How does a small protein grip a surface that mixes aromatic rings with flexible, charged side chains? Rings offer something to pack against, while charges must be paired or left in water. That is the problem posed by this site on S-adenosylmethionine tRNA ribosyltransferase from Mycobacterium. Every structure and every effect on binding here is computed, not measured.

The target sequence is MVDELRRVLAGGGAAARHAEIALGEGPLRQRLSASIRALAEHRGPRSSICPSDAARAVGGNDWRDLMADAYGAARELAKGGSIEITQRGAVLDPAGQWRGPIRIRSTGRRS

The starting minibinder, 66 residues long, is GPEDELVELSPGIVLTRAEFEELAANPEEYLAKVRERLRREGYSEEEIDAYAWLLLERAKEALKAQ

Predicted complex (target, then binder):
């Protein structure tokens, strides 16, 4: 995942700014939010990421310790409209309660 | 508090009280059943692993807190 962030950074544009923050030395939650934005935007609205993809990009081998923060960051981003949280293709209410694995995708056409 | 009450383990992610207690009592057995169920529902191994880890770690933290 770090290599994917580096490719996003090299590509330029708004996603590259998110990748720069995610790879930087700022607060962990800010880096996780930026990782989600960079990865989801890079993969586009026809694809999705797992919260663990963002956690791995920031935390490397310690990514499991970041999962609760990754979920929290995803929830807040979805409330803001920059991403959607999905489950089996359906968009979930970002303020709701969810049972089972979730995915994250860019709202490209809806932001 | 019936067994159907929801326990929030991580932002947005919930289990019923019964599921949480089953996880806490026998995490290896519970998670094996969850993995098999999620595979049948079409989730990827990546999704399942991340979710199972989240459940395990958050349950451990909840048990330490009480």
């Amino acid at each position: 995942m770090v290599d994917e962030l580096r490719r996003v950074l090299a590509g330029g544009g708004a996603a590259a700014r998110h990748a720069e923050i995610a790879l930087g030395e700022g607060p962990l939650r800010q880096r996780l939010s930026a990782s989600i934005r960079a990865l989801a935007e890079h993969r586009g609205p026809r694809s999705s990421i797992c919260p663990s993809d963002a956690a791995r990009a920031v935390g490397g081998n310690d990514w499991r310790d970041l999962m609760a923060d990754a979920y929290g960051a995803a929830r807040e981003l979805a409330k803001g409209g920059s991403i959607e949280i999905t489950q089996r293709g359906a968009v979930l209410d970002p303020a709701g309660q969810w049972r089972g694995p979730i995915r994250i995708r860019s709202t490209g056409r809806r932001s | 508090g019936p067994e159907d009450e929801l326990v929030e383990l991580s932002p947005g992610i919930v289990l019923t009280r019964a599921e949480f207690e089953e996880l806490a009592a026998n995490p290896e057995e519970y998670l094996a059943k969850v993995r098999e169920r999620l595979r049948r529902e079409g989730y990827s191994e990546e999704e399942i692993d991340a979710y199972a880890w989240l459940l395990l770690e958050r349950a451990k933290e909840a048990l330490k807190a009480q």

The binder sets a short strand against the target's loop around Trp98, while its third helix reaches the target's Trp63, Arg64 and Tyr71. Every substitution is in the binder and is made on the running best, initially this starting design.

How does leucine in place of Glu47 affect predicted binding? It probably underperforms the running best. The glutamate, on the third helix, forms a salt bridge with the target's Arg103; leucine packs against the target's Cys50 and Pro101 instead. Nonpolar contact apparently does not repay the lost charge pair.

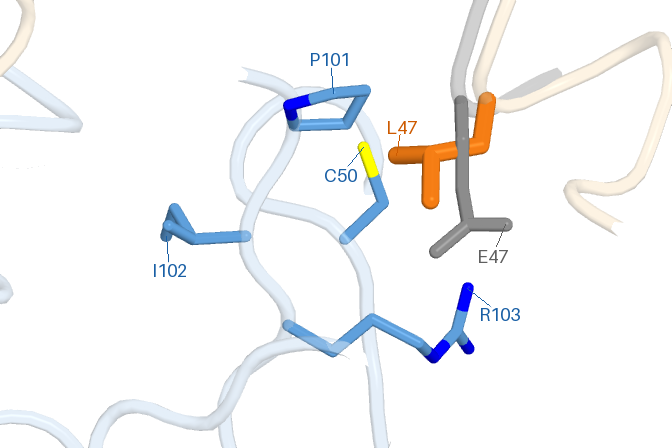
Leucine in place of Glu47 near target Cys50, Pro101 and Arg103, with the old side chain gray, the new one orange and target residues blue. Each close-up shows one of several predicted models, with close polar atoms joined by dashes; the discussion ignores those that don't recur across predictions.

Is it correct that phenylalanine in place of Leu6, tryptophan in place of Ile13 and methionine in place of Ala50 improve predicted binding? No, the variant underperforms. Position 6 still only grazes the target's Gln97, position 13 keeps the target's Tyr71 and Trp98, and methionine adds the target's Ser52 to Trp63. The extra bulk finds few new partners, though no single substitution can be blamed.

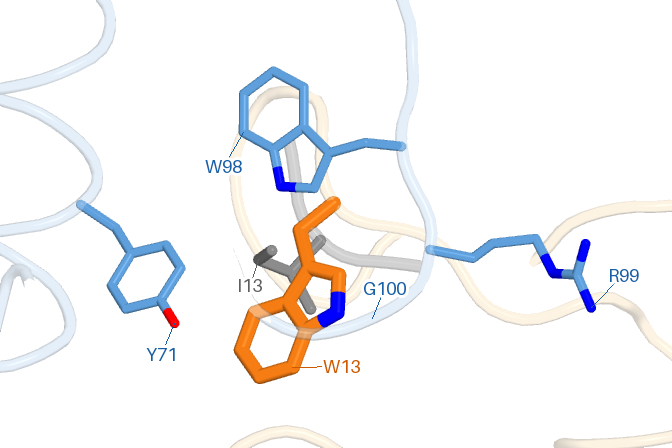
Tryptophan in place of Ile13, with target Tyr71 and Trp98.

True or false: arginine in place of Val14 strengthens predicted binding? False; it weakens. This strand position keeps its backbone hydrogen bond to the target's Trp98 but stops packing against the target's Arg99. A positive charge beside that arginine may be unwelcome.

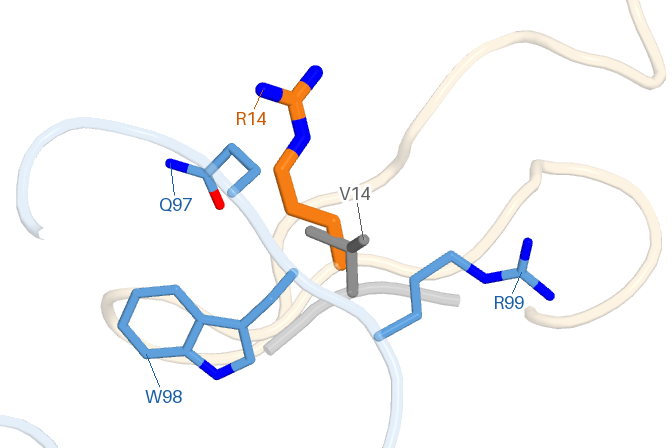
Arginine in place of Val14, with target Gln97, Trp98 and Arg99.

How does valine in place of Leu38, on the second helix, compare? It is predicted to match the running best. Both side chains rest on the target's Pro101, so leucine's extra length seems dispensable.

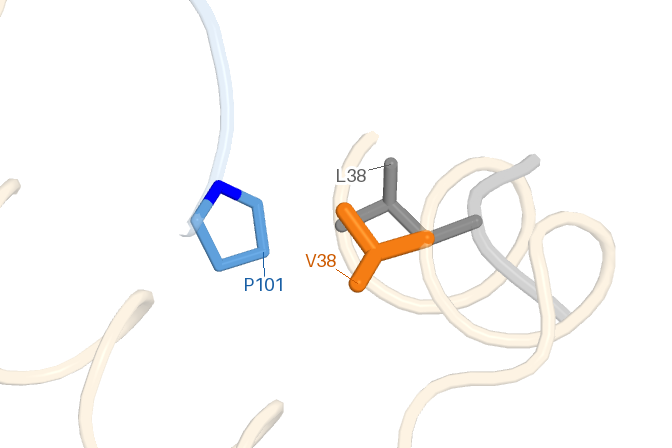
Valine in place of Leu38, with target Pro101.

Do tryptophan in place of Glu46, valine in place of Tyr51 and glutamine in place of Trp53 improve predicted binding? No, the variant does far worse, and cannot be placed reliably on the target. Previously, Glu46 paired with target Arg56, Tyr51 lay against target Gly100 and Pro101 while hydrogen bonding to the glycine's backbone, and Trp53 leaned on target Arg64. These losses cannot be separated.

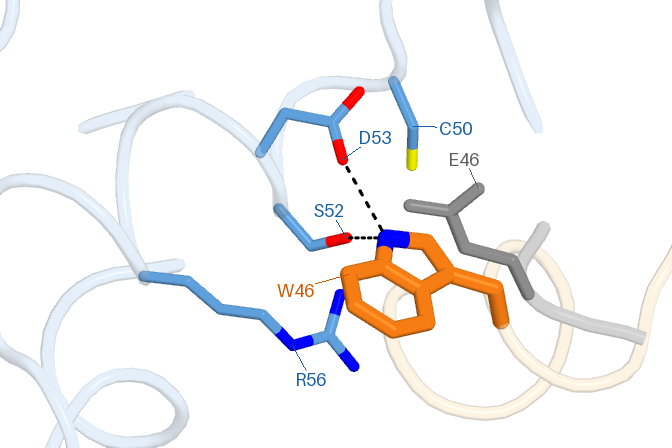
Tryptophan in place of Glu46, with target Cys50, Asp53 and Arg56.

Is it true that glutamate in place of Trp53 strengthens predicted binding? True, and this becomes the running best. Where tryptophan only packed against the target's Arg64, glutamate also forms a salt bridge with it and reaches the target's Trp63. A smaller, polar side chain plausibly suits this charged neighbor. The gain comes even though the binder's Glu46 and Glu47 lose their salt bridges in this model.

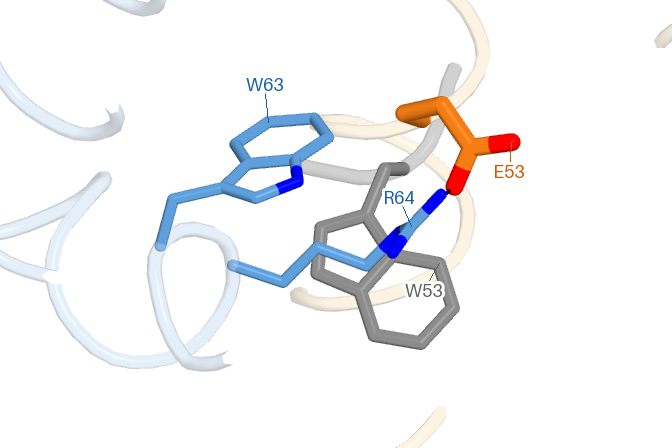
Glutamate in place of Trp53, with target Trp63 and Arg64.

What follows from alanine in place of Ser10, methionine in place of Ile13 and isoleucine in place of Leu15? The variant probably outperforms the running best, and all three substitutions are carried forward. Alanine packs against target Ala68 and Tyr71, which serine only brushed. Methionine keeps target Tyr71 and Trp98 but loses Ile102, and isoleucine has no steady partner. The binder's Glu8 also gains a salt bridge with target Arg75. Closer nonpolar packing may help, but the credit is shared.

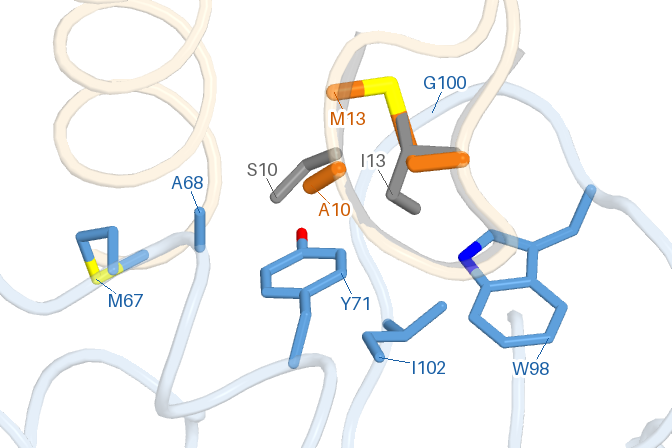
Methionine in place of Ile13 and alanine in place of Ser10, with target Ala68, Tyr71 and Trp98.

Is it correct that isoleucine in place of Pro11, aspartate in place of Glu41 and arginine in place of Glu47 improve predicted binding? No, the variant falls far behind, with no dependable bound arrangement. In the running best, Pro11 fits against target Ala68, Tyr71 and Gly72, Glu41's backbone hydrogen bonds to target Arg88, and Glu47 again pairs with target Arg103. Charge repulsion and a loosened loop are both possible causes.

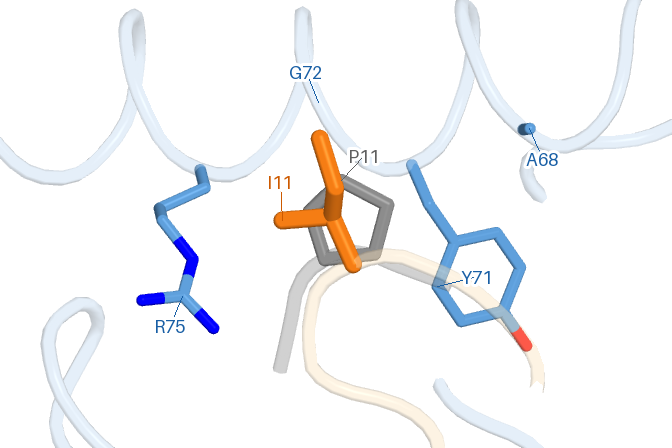
Isoleucine in place of Pro11, with target Ala68, Tyr71 and Gly72.

True or false: glutamate in place of Ala10, asparagine in place of Thr16 and glutamine in place of Ala50 strengthen predicted binding? False; it is essentially unchanged. The new side chains hydrogen bond to the target's Ala68 backbone, Arg99 and Ser52, respectively, while the binder's Glu8 loses its salt bridge. Such bonds may do little more than replace bonds to water.

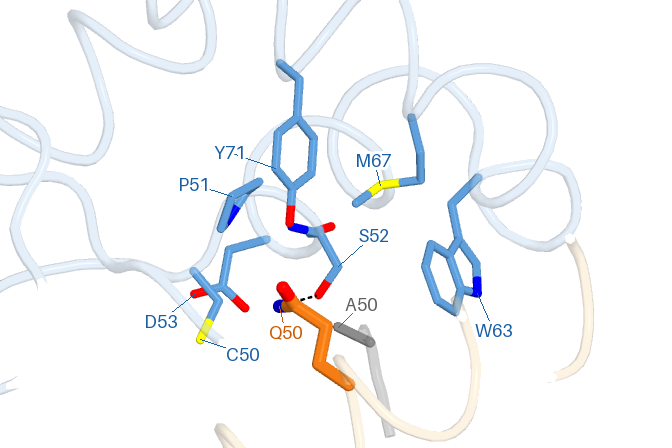
Glutamine in place of Ala50, with target Cys50, Ser52 and Trp63.

How does histidine in place of Glu53 fare? It probably matches the running best. Histidine packs against the target's Arg64 without the salt bridge or the contact with target Trp63, while the binder's Glu46 regains its pairing with target Arg56. A negative charge at position 53 therefore seems optional.

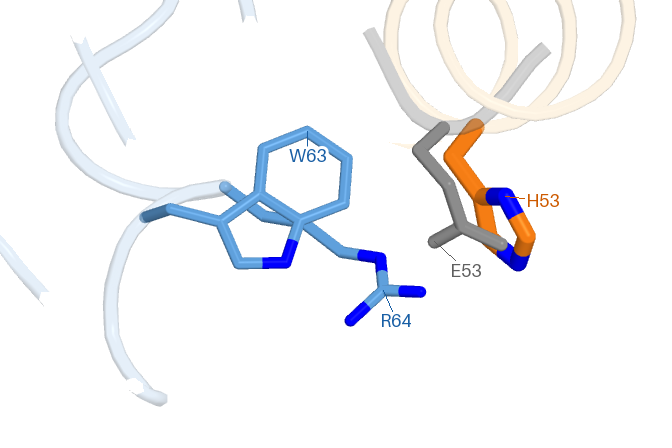
Histidine in place of Glu53, with target Trp63 and Arg64.

Do glutamate in place of Tyr43, arginine in place of Glu47 and glutamine in place of Tyr51 improve predicted binding? No, the variant is far worse, and its position on the target is uncertain. Both tyrosines packed against the target's Pro101, and Glu47 paired with the target's Arg103. Removing two rings while reversing a charge plausibly dismantles this patch.

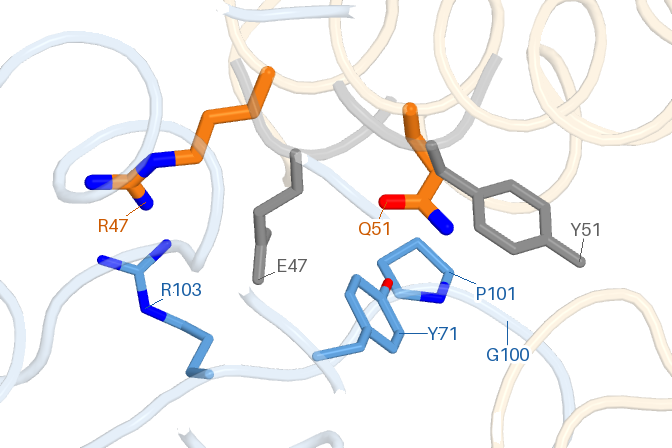
Arginine in place of Glu47 and glutamine in place of Tyr51, laid onto the earlier design's pose, with target Gly100, Pro101 and Arg103.

Is it true that threonine in place of Val14, leucine in place of Glu47 and tryptophan in place of Glu53 strengthen predicted binding? False; it weakens. Threonine adds a hydrogen bond to the target's Trp98 backbone, but the salt bridges to target Arg103 and Arg64 give way to packing alone. This agrees with the earlier single substitutions, which favored glutamate over these residues.

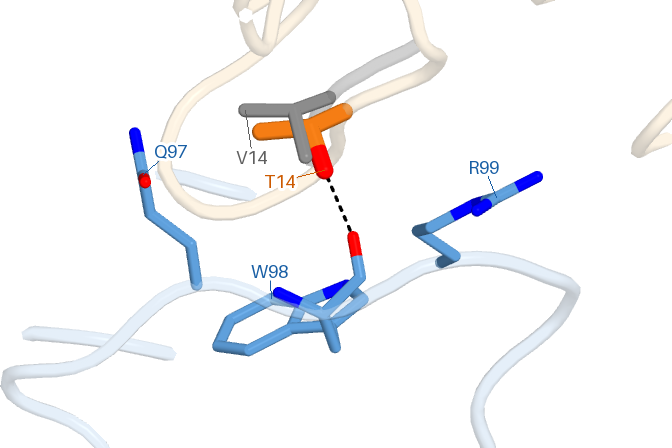
Threonine in place of Val14, with target Gln97, Trp98 and Arg99.

What is the effect of threonine in place of Met13, asparagine in place of Leu38 and phenylalanine in place of Glu57? The variant probably outperforms the running best, and takes its place. Threonine gives up target Tyr71 but hydrogen bonds to target Trp98, and asparagine stays on target Pro101. Glu57, on the third helix, sat near the target's like-charged Asp65; phenylalanine packs against that residue and target Arg64 and Met67. Trading repulsion for packing is an attractive explanation, though it is not tested alone.

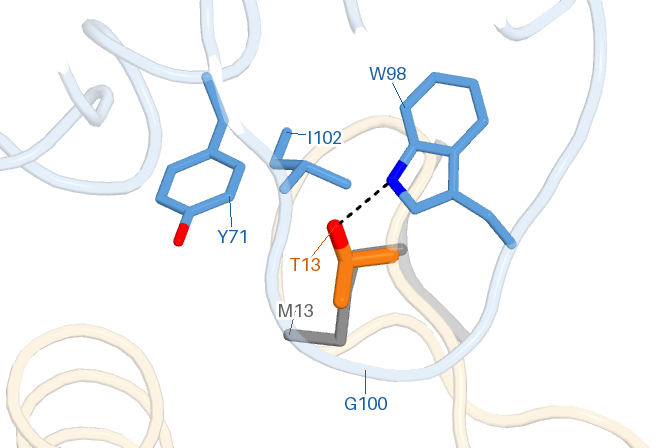
Threonine in place of Met13, with target Tyr71 and Trp98.

Is it correct that serine in place of Glu47, tyrosine in place of Glu53 and tyrosine in place of Phe57 improve predicted binding? No, the variant underperforms. Serine hardly reaches target Pro101 and Arg103, which glutamate packed against. Tyr53 turns the salt bridge with target Arg64 into a hydrogen bond, and Tyr57 keeps only target Asp65. The thinner packing may account for the decline.

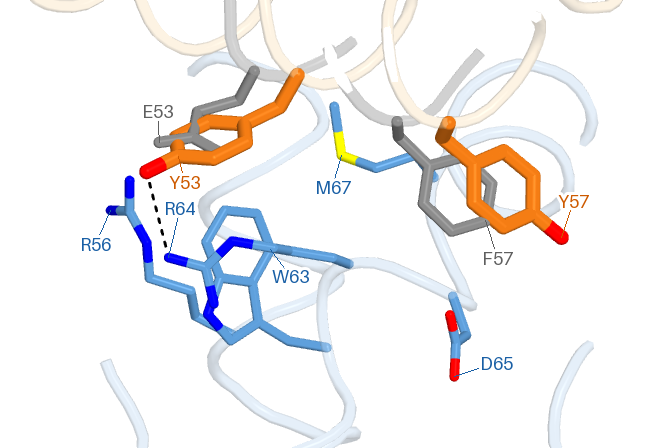
Tyrosines in place of Glu53 and Phe57, with target Trp63, Arg64, Asp65 and Met67.

True or false: valine in place of Glu19, threonine in place of Glu53 and isoleucine in place of Leu54 strengthen predicted binding? False; it becomes far weaker. Position 19, on the first helix, loses its salt bridge with target Arg99, and position 53 loses its own with target Arg64. Isoleucine keeps target Tyr71 but exchanges Met67 for Ala68. Either lost charge pair could contribute.

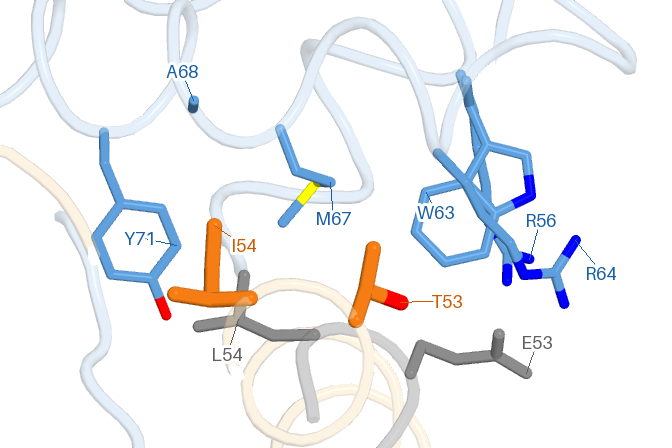
Threonine in place of Glu53 and isoleucine in place of Leu54, with target Arg64, Met67, Ala68 and Tyr71.

How does leucine in place of Glu19 compare with the running best? It is predicted to do far worse. The salt bridge with target Arg99 disappears, leucine finds no lasting partner, and the binder shifts, with its Ala10 and Pro11 leaving target Tyr71. Salt bridges gained elsewhere do not compensate. Since this substitution stands alone, it suggests that Glu19 helps anchor the whole arrangement.

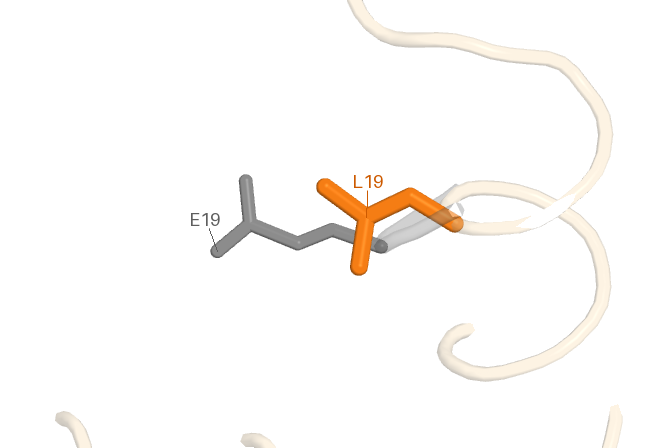
Leucine in place of Glu19, with the old binder laid onto the new pose and no target residue close enough to draw.

Does tyrosine in place of Leu6 improve predicted binding? No, performance is on par. Leucine skims target Gln97 and Arg99, and tyrosine skims only Arg99, so this strand position appears too peripheral to matter much.

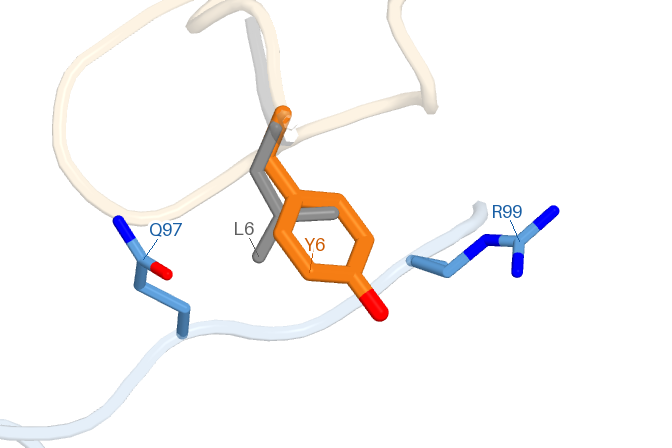
Tyrosine in place of Leu6, with target Gln97 and Arg99.

The best design overall carries Ala10, Thr13, Ile15, Asn38, Glu53 and Phe57. It is predicted to bind far better than the start, with a confidently modelled interface.

Its sequence is GPEDELVELAPGTVITRAEFEELAANPEEYLAKVRERNRREGYSEEEIDAYAELLLFRAKEALKAQ

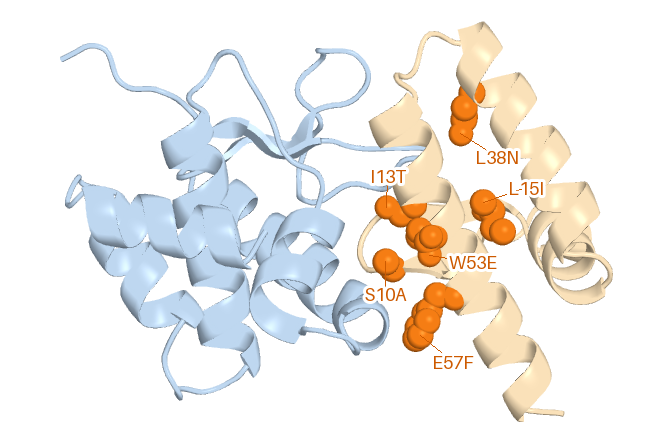
The final complex, with the target pale blue, the binder pale orange and side chains that differ from the start as orange spheres.

What, then, does this target want? The predictions favor a strand whose Gly12 and Val14 bond to the backbone of target Trp98, with Thr13 alongside and compact Ala10 and Pro11 against target Tyr71. Above all, they favor glutamate at position 19 facing target Arg99. Glutamate is also preferred at 47, near target Arg103, although its salt bridge comes and goes. Position 53 suits glutamate or histidine beside target Arg64, while Leu54 and Phe57 cover target Met67. Tyr43 and Tyr51 around target Pro101 seem worth keeping, though neither is changed alone; positions 6 and 38 look tolerant. The predictions discourage placing arginine beside the target's arginines, giving up the glutamates at 19, 47 and 53 for nonpolar side chains, and counting on extra bulk or hydrogen bonds alone.